# Minibinder design against the putative nudix hydrolase YeaB

A phenylalanine on a surface loop stands out at this site on YeaB, a putative nudix hydrolase from Pseudomonadota. The rest of the site mixes acidic side chains, small hydrophobic patches and exposed backbone.

Target sequence: MIPGLNAHDRGIPLDLFRYSSALRTVLEKHLEPFEPRVIAAGGRRAAAVCLTVCRDGDKPAIIVTRRSATLRAHSRQWALPGGRRDQGESAIEGALRELHEEVGLFAGGDAVLGVLDDYATRSGYVITPVVVWGDCDWRDLTPNPAEVDFLRPFPFRELARPDSPVLQRIAESDGEVLSMNFHDDVIYSPTGAMLYQFREVALFGRHTRVAHFEQPLFAWR

Starting minibinder, 64 residues: MITIRDILRSRKFRRAFLRVMLTREGRDYYRRYRDAIRRGDSDRSEADEALLEAIRLTRRAYRQ

This is the structural model for those sequences.
């Protein structure tokens, strides 16, 4: 039994690790009562990203991206589809626009399951994460080589690893840097923190906050 | 009729949205969204909150 699940197993078994309409319904039920925290931009740039639930065969996953531009500073940096919001655009609209531009997924409002907490980055952004039901196999996506190098599925089972999250202190801050294990790799905050909140809120139905977690030094610039 | 491009791409969802616009609640959410966008409010929480509630109301109508 995964923590945060309720008595739904009395009639129909719930499997958070199988891609189904029942899974979508659980995510909707967990996200609906969650009250996203807002951070005023205050001169920072507003951005939106997508936590996009696709399938890998019959298994659900969040889509993560790799961008070659980050390799010059640090290898193996992972991100979520997304970017800076255009003038006159809500975060939901910006996230859906960027999702289409970066990975070829044309999602409308029916795909939007909810919004998670704003996250202020050391690099001068306020990011709004939008949860999207992708309704496709991740292999059907079309990564835009001008925006991303490639995609990978982050399986829900991998998100639920008992050895994630990892919290570490760094000499430059009193806060703890949160990261998520991803197979033999590590995904650092901000992306790591947003994936962690997705796990806690959307999968487990907890009202966990993440804005207080620190970012690794390479993300400060 | 104002088309919210990212919201109304599905034909079935668009039809449910039009039904929602016949209700006071639906019109109120849409008005709040539109007014927040027009203000250019960088604290976009009003626009996203209203939009998300309109989506949820439309989804309930669609599934009926």
């Amino acid at each position: 039994m995964i923590p945060g699940l309720n008595a739904h197993d009395r009639g129909i078994p719930l499997d958070l690790f199988r891609y189904s309409s029942a899974l979508r319904t659980v995510l909707e039920k967990h996200l609906e009562p969650f009250e996203p925290r807002v951070i005023a931009a205050g001169g920072r740039r507003a951005a939106a990203v997508c936590l996009t639930v696709c399938r890998d065969g019959d298994k659900p996953a969040i889509i993560v991206t790799r961008r070659s531009a980050t390799l010059r500073a640090h290898s193996r940096q992972w991100a979520l589809p997304g970017g800076r919001r255009d003038q006159g655009e809500s975060a939901i609209e910006g996230a859906l626009r960027e999702l289409h531009e970066e990975v070829g997924l044309f999602a409308g409002g029916d795909a939007v399951l909810g919004v998670l907490d704003d996250y202020a980055t050391r690099s001068g952004y306020v990011i709004t994460p939008v949860v999207v039901w992708g309704d496709c196999d991740w292999r059907d996506l079309t990564p835009n080589p001008a925006e991303v190098d490639f995609l990978r599925p982050f399986p829900f089972r991998e998100l639920a690893r008992p050895d994630s999250p990892v919290l570490q202190r760094i000499a430059e801050s009193d806060g703890e840097v949160l990261s998520m294990n991803f197979h033999d790799d590590v995904i650092y905050s901000p992306t790591g923190a947003m994936l962690y909140q997705f796990r806690e809120v959307a999968l487990f139905g907890r009202h966990t906050r993440v804005a207080h977690f620190e970012q690794p030094l390479f993300a400060w610039r | 009729m104002i088309t919210i491009r990212d919201i109304l791409r599905s034909r079935k969802f668009r039809r449910a949205f039009l039904r929602v616009m016949l209700t006071r609640e639906g019109r109120d959410y849409y008005r709040r969204y539109r007014d927040a966008i027009r203000r250019g409010d960088s604290d976009r929480s009003e626009a996203d909150e209203a939009l998300l509630e309109a989506i949820r109301l439309t989804r309930r109508a669609y599934r009926q």

All structures and binding effects described here are model predictions, and experiments might show something different.

The starting binder lays its fourth helix across the site, with further contacts from its other helices and a loop. Each trial mutates the working design, meaning the best design so far, and is compared with it.

1. L51Y replaces a leucine in the binder's fourth helix that rests against target Ile92. Computed binding goes down sharply, and the variant has no reliable placement on the target. The likely reason is that a bulky ring with a polar tip fits poorly where a compact aliphatic side chain met the isoleucine. Leu51 stays.

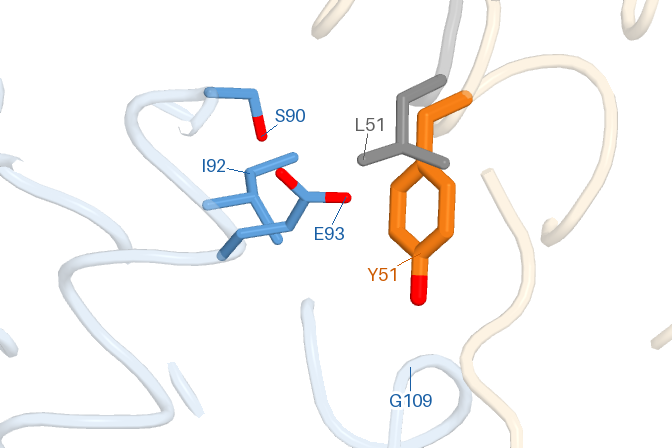
L51Y, with the old side chain in gray, the new one in orange, and target Ser90, Ile92, Glu93 and Gly109 in blue. The close-ups each come from a single predicted structure, whose polar contacts are dashed; the text follows the consensus of the predictions, so the two can differ.

2. D6M/Y33F/A47T/R63Y alters three helices. Binder Asp6, in the first, grazes target Leu96 and Ala107 through Gly109, while Tyr33, in the third, hydrogen-bonds to target Glu93. In the fourth, Ala47 brushes target Ser90 and Arg63 forms a salt bridge with target Glu28. The variant is expected to be a far weaker binder and is dropped. Its position on the target is uncertain. Removing the tyrosine hydroxyl and the arginine charge may cost useful polar contacts, but no single mutation can be blamed.

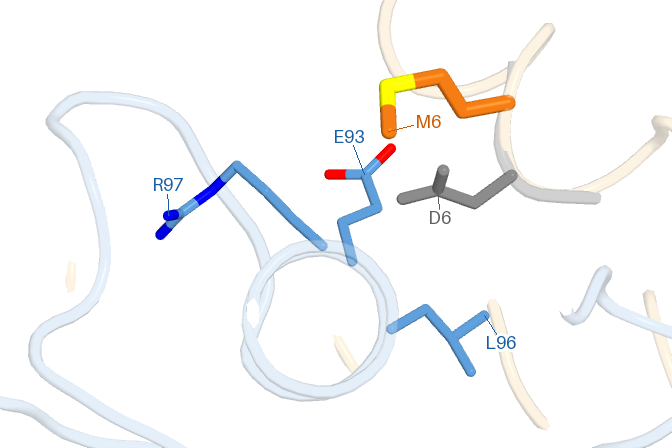
D6M with target Glu93, Leu96 and Arg97.

3. R59E reverses a charge in the fourth helix. Binder Arg59 sits near target Arg24, forms salt bridges with target Glu28 and Asp110, and hydrogen-bonds to the backbone of Asp110 and Val112. Predicted affinity is much lower, and no dependable complex emerges. Glutamate cannot donate those hydrogen bonds and is probably repelled by the neighboring acids. The working design is unchanged.

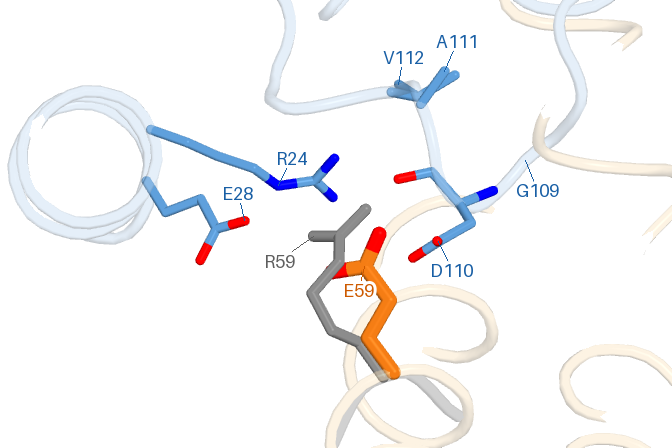
R59E laid onto the earlier design's pose, with target Arg24, Glu28, Asp110 and Val112.

4. R56P changes a fourth-helix arginine that leans on target Glu32 and hydrogen-bonds to the backbone of target Leu113. The mutation is predicted to impair binding severely and is discarded. With no trustworthy pose, new contacts cannot be read. Proline gives up the arginine's reach and lacks a backbone amide hydrogen, so it may also distort the main binding helix.

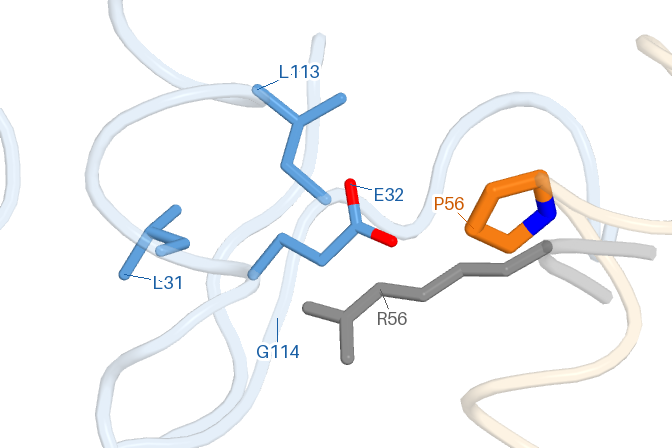
R56P superimposed on the earlier design's pose, beside target Leu31, Glu32, Leu113 and Gly114.

5. I7L moves the branch point of a first-helix side chain that only skims target Gly109. Computed binding goes up, and this becomes the working design. The backbone of binder Leu7 now hydrogen-bonds to that of Gly109. Binder Met1, Ile2 and Asp6 gain contact with target Glu89, Leu96 and Phe106, respectively, while binder Arg44 loses its hydrogen bond to the backbone of target Ile39. Leucine suits a helix better than isoleucine does, which may help the whole N-terminal segment settle against the target.

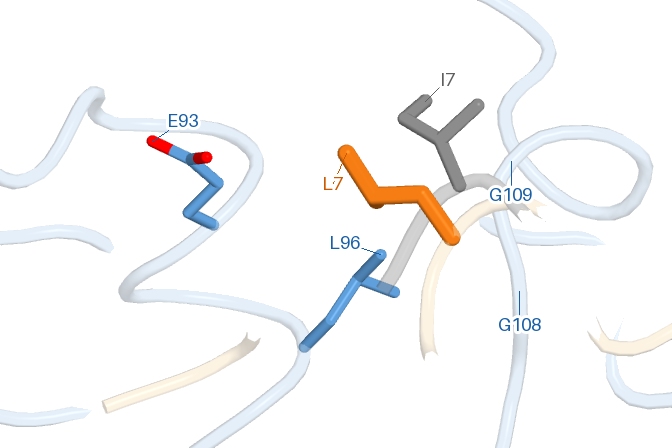
I7L with target Glu93, Leu96, Gly108 and Gly109.

6. R9V shortens a first-helix arginine that lies against target Phe106 and Gly108 and hydrogen-bonds to the Phe106 backbone. Predicted affinity is lower, so Arg9 stays. Valine still touches Phe106, but the hydrogen bond and the Gly108 contact disappear, and binder Asp6 also loses touch with Phe106. This loop appears to suit a long side chain that can both pack and donate a hydrogen bond.

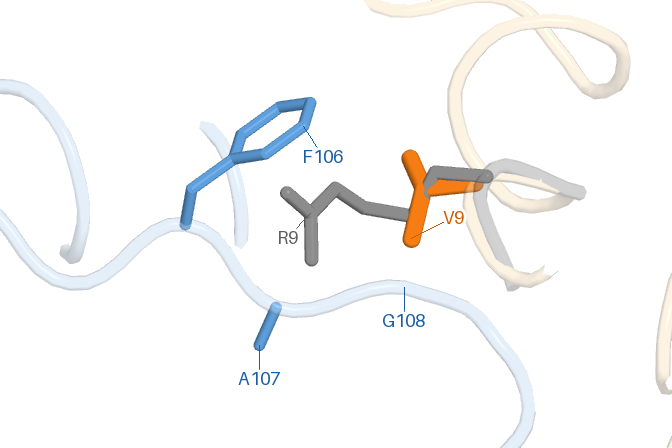
R9V beside target Phe106, Ala107 and Gly108.

7. I2Y places an aromatic ring in the binder's N-terminal loop, where Ile2 contacts target Glu93, Leu96 and Arg97. The mutation is predicted to improve binding and is carried forward. Tyr2 keeps those partners, reaches target Phe106 and hydrogen-bonds to the backbone of target Ala107. Binder Leu7 gains contact with target Glu93, while binder Met1 leaves target Glu89. A longer side chain may fill this surface better, although the gain cannot be tied to any one new contact.

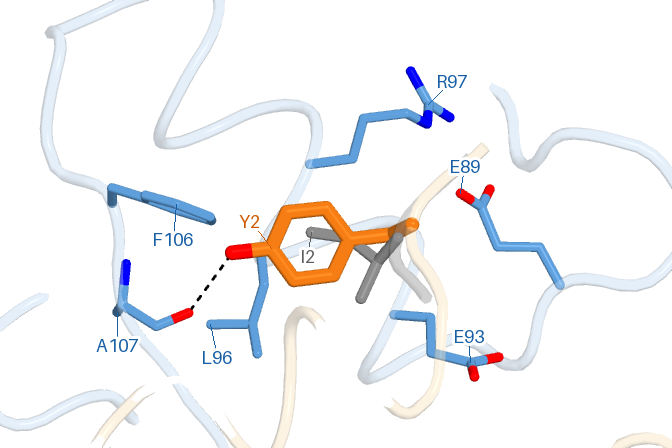
I2Y with target Glu93, Leu96, Arg97, Phe106 and Ala107.

8. Y2F/R9P/L22Q/R63Y changes binder Tyr2 and Arg9, which both grip the target's Phe106 loop, along with Leu22, which has no stable target contact from the second helix, and Arg63, which pairs with target Glu28. Computed binding goes down steeply, and the set is rejected. Phe2 touches only target Glu93 and Arg97, and Pro9 only target Gly108. Binder Gln22 and Tyr63 make no lasting contact, and binder Asp6 loses target Phe106. A looser hold on that loop, a proline in the first helix and the lost salt bridge could all contribute.

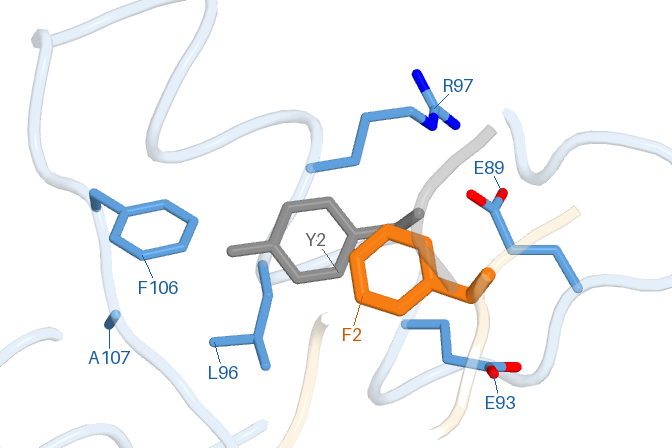
Y2F with target Glu93, Leu96, Arg97, Phe106 and Ala107.

9. Y2I/R9V/S45M/R56A replaces the same tyrosine and arginine at the Phe106 loop, plus two fourth-helix residues: Ser45, which touches target Val38, and Arg56, which meets target Glu32 and the Leu113 backbone. This variant is expected to be a much weaker binder, with no credible bound arrangement, and it is not kept. Ile2 and Val9 are each less favorable in single comparisons, so they probably explain part of the loss. The effects of S45M and R56A cannot be separated.

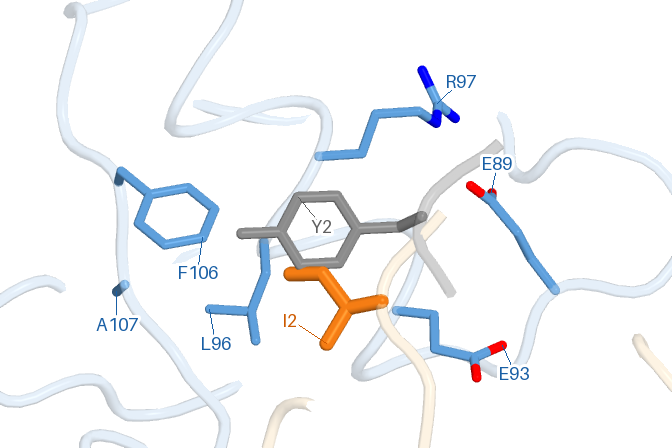
Y2I near target Glu93, Leu96, Arg97, Phe106 and Ala107.

10. Y2L puts a branched aliphatic residue in place of the binder tyrosine that spans target Glu93, Leu96, Arg97, Phe106 and Ala107. Computed binding goes down, and Tyr2 stays. Leucine retains only Glu93 and Leu96. Like isoleucine, it may be too short or awkwardly branched to lie well on this surface.

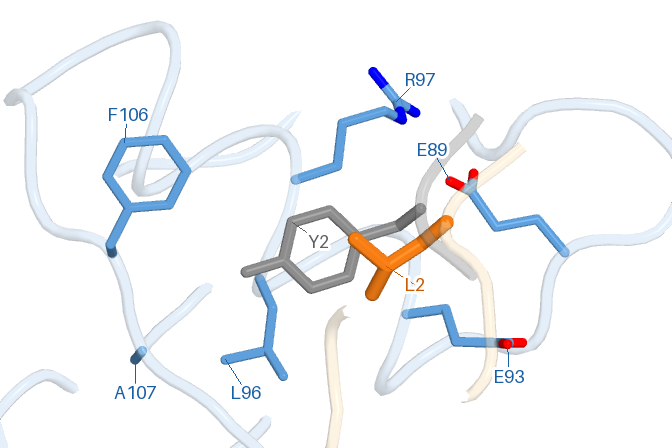
Y2L alongside target Glu93, Leu96, Arg97, Phe106 and Ala107.

11. S10D adds a negative charge in the loop after the first helix, where binder Ser10 has no persistent contact with the target. Predicted affinity is about the same, and the working design keeps serine. Aspartate finds no partner either, which probably explains the lack of effect.

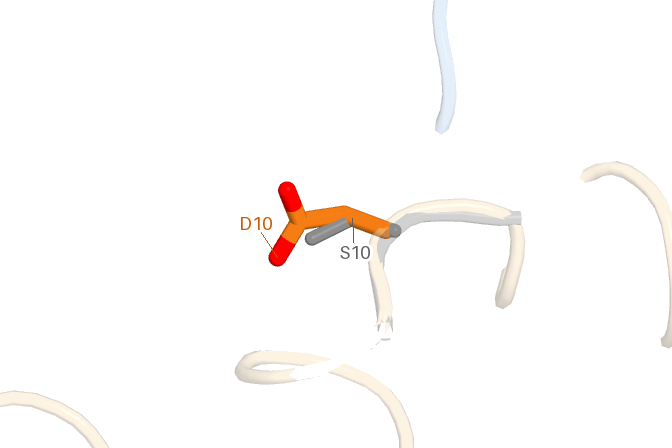
S10D, with no target residue near enough to be drawn.

12. D41E lengthens an acidic side chain in the loop before the fourth helix, where binder Asp41 does not engage the target consistently. Computed binding is essentially unchanged, and the mutation is not adopted. Glutamate also stays out of the interface, so the extra methylene seems to have nothing to act on.

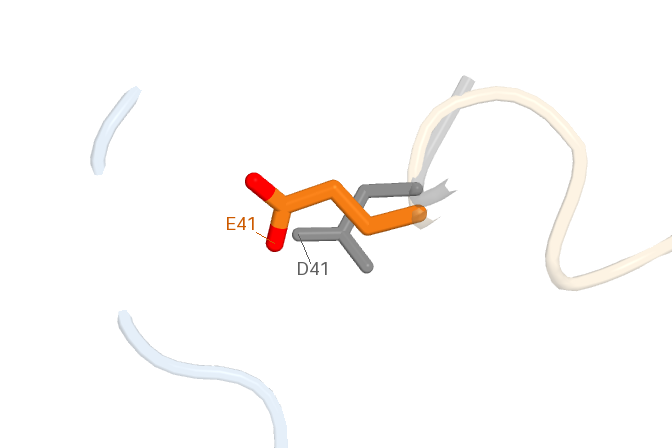
D41E, with no target residue within drawing range.

13. R59Y substitutes an aromatic residue for the binder arginine that bridges target Glu28 and Asp110 and bonds to the Asp110 and Val112 backbone. It is predicted to impair binding greatly and is set aside. The binder has no well-defined placement, so contacts cannot explain the result. A large, rigid phenol may be unable to fit against the target loop while aiming its hydroxyl at the backbone.

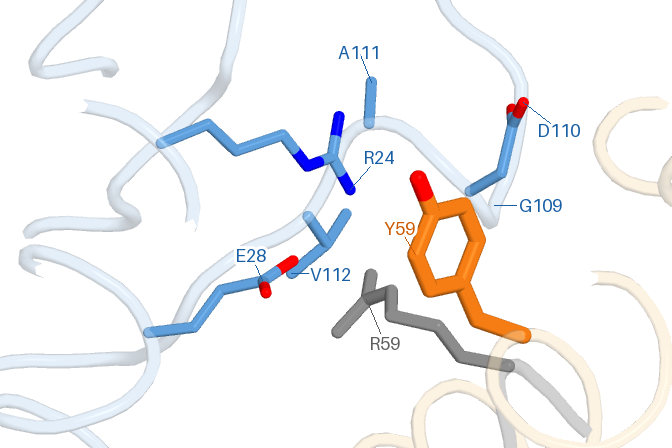
R59Y with target Arg24, Glu28, Asp110 and Val112.

14. Y2M gives the binder a flexible, unbranched side chain where tyrosine links the target's Glu93 helix to its Phe106 loop. Predicted affinity stays about level, and Tyr2 is retained. Met2 touches only target Glu93 and Leu96, while binder Met1 regains target Glu89. Leucine has the same direct partners yet fares worse, so those contacts do not explain the difference. Methionine's length and flexibility, or the restored Met1 contact, may compensate for losing the ring and its hydrogen bond.

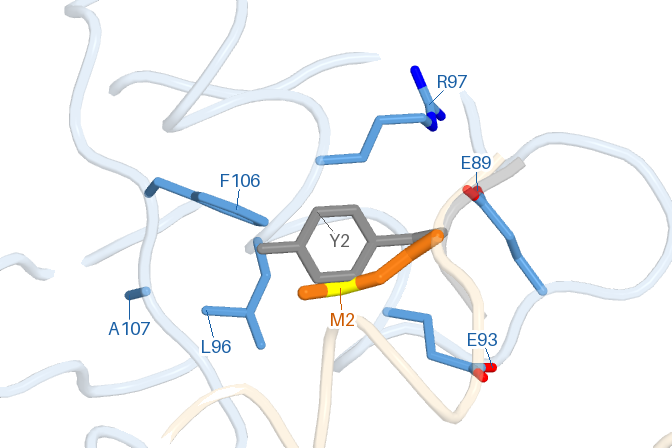
Y2M with target Glu89, Glu93, Leu96, Arg97 and Phe106.

15. I4F/R11P/E49A/R59H changes binder Ile4, Arg11 and Glu49, in the first, second and fourth helices, none of which holds a stable target contact. It also replaces binder Arg59, with its salt bridges to target Glu28 and Asp110 and its bonds to the adjacent backbone. The variant is expected to be a stronger binder and becomes the working design. His59 lies against target Asp110 and hydrogen-bonds to the backbone of target Gly109 and Val112. The backbone of Phe4 bonds to target Glu93, while Pro11 and Ala49 remain unengaged. Binder Ser10 gains contact with target Asp110, binder Leu52 reaches target Pro36, and binder Asp48 forms a salt bridge with target Arg85. Packing is lost between binder Tyr33 and target Glu93, and between binder Ile37 and Asp48 and target Ser90. Compact histidine may preserve backbone bonding while easing repulsion from target Arg24, but the gain belongs to the set as a whole.

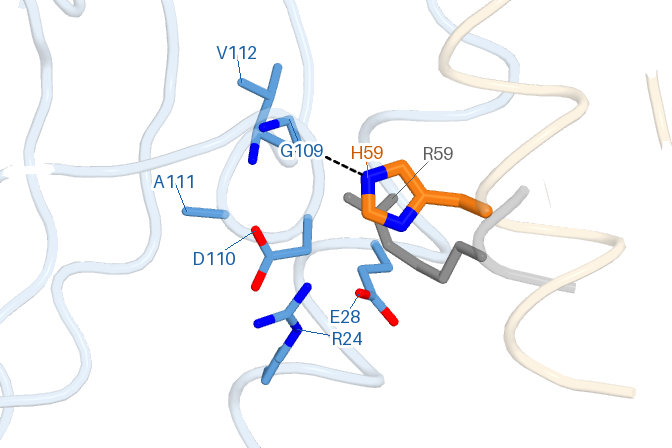
R59H with target Arg24, Glu28, Gly109, Asp110 and Val112.

The best design overall comes from trial 15 and carries I2Y/I4F/I7L/R11P/E49A/R59H. Its predicted affinity is far higher than that of the starting design, and its interface is modelled with confidence.

Final sequence: MYTFRDLLRSPKFRRAFLRVMLTREGRDYYRRYRDAIRRGDSDRSEADAALLEAIRLTHRAYRQ

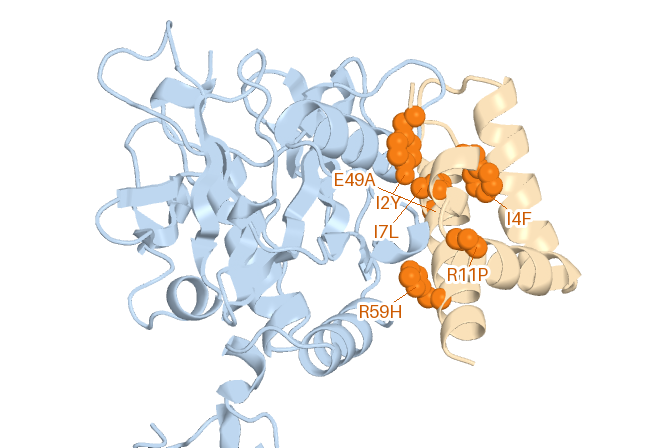
The whole final complex, with the target in pale blue, the binder in pale orange, and side chains that differ from the start as orange spheres.

The predictions favor a binder whose N-terminal segment covers the target's Glu93 helix and Phe106 loop. That means a long side chain at binder position 2, either tyrosine or methionine, leucine over isoleucine at 7, and arginine over valine at 9 to reach the Phe106 backbone.

Along the binder's fourth helix, the favored design sets aliphatic Leu51 and Ile55 against target Ile92, and Asp48 against target Arg85. Binder Arg56 bonds to the backbone of target Leu31, Glu32 and Phe34, while binder Arg60 and Arg63 meet the target's acidic Glu28 and Glu32 patch. Of these, positions 48, 55, 60 and 63 are never tested alone. Position 59 appears to need a hydrogen-bond donor that fits against the target backbone from Gly109 to Val112: arginine, or histidine together with its accompanying mutations.

The predictions disfavor tyrosine at binder position 51, glutamate or tyrosine at 59, proline at 56, and branched aliphatic residues at 2. They are largely indifferent to the acidic substitutions tried at loop positions 10 and 41.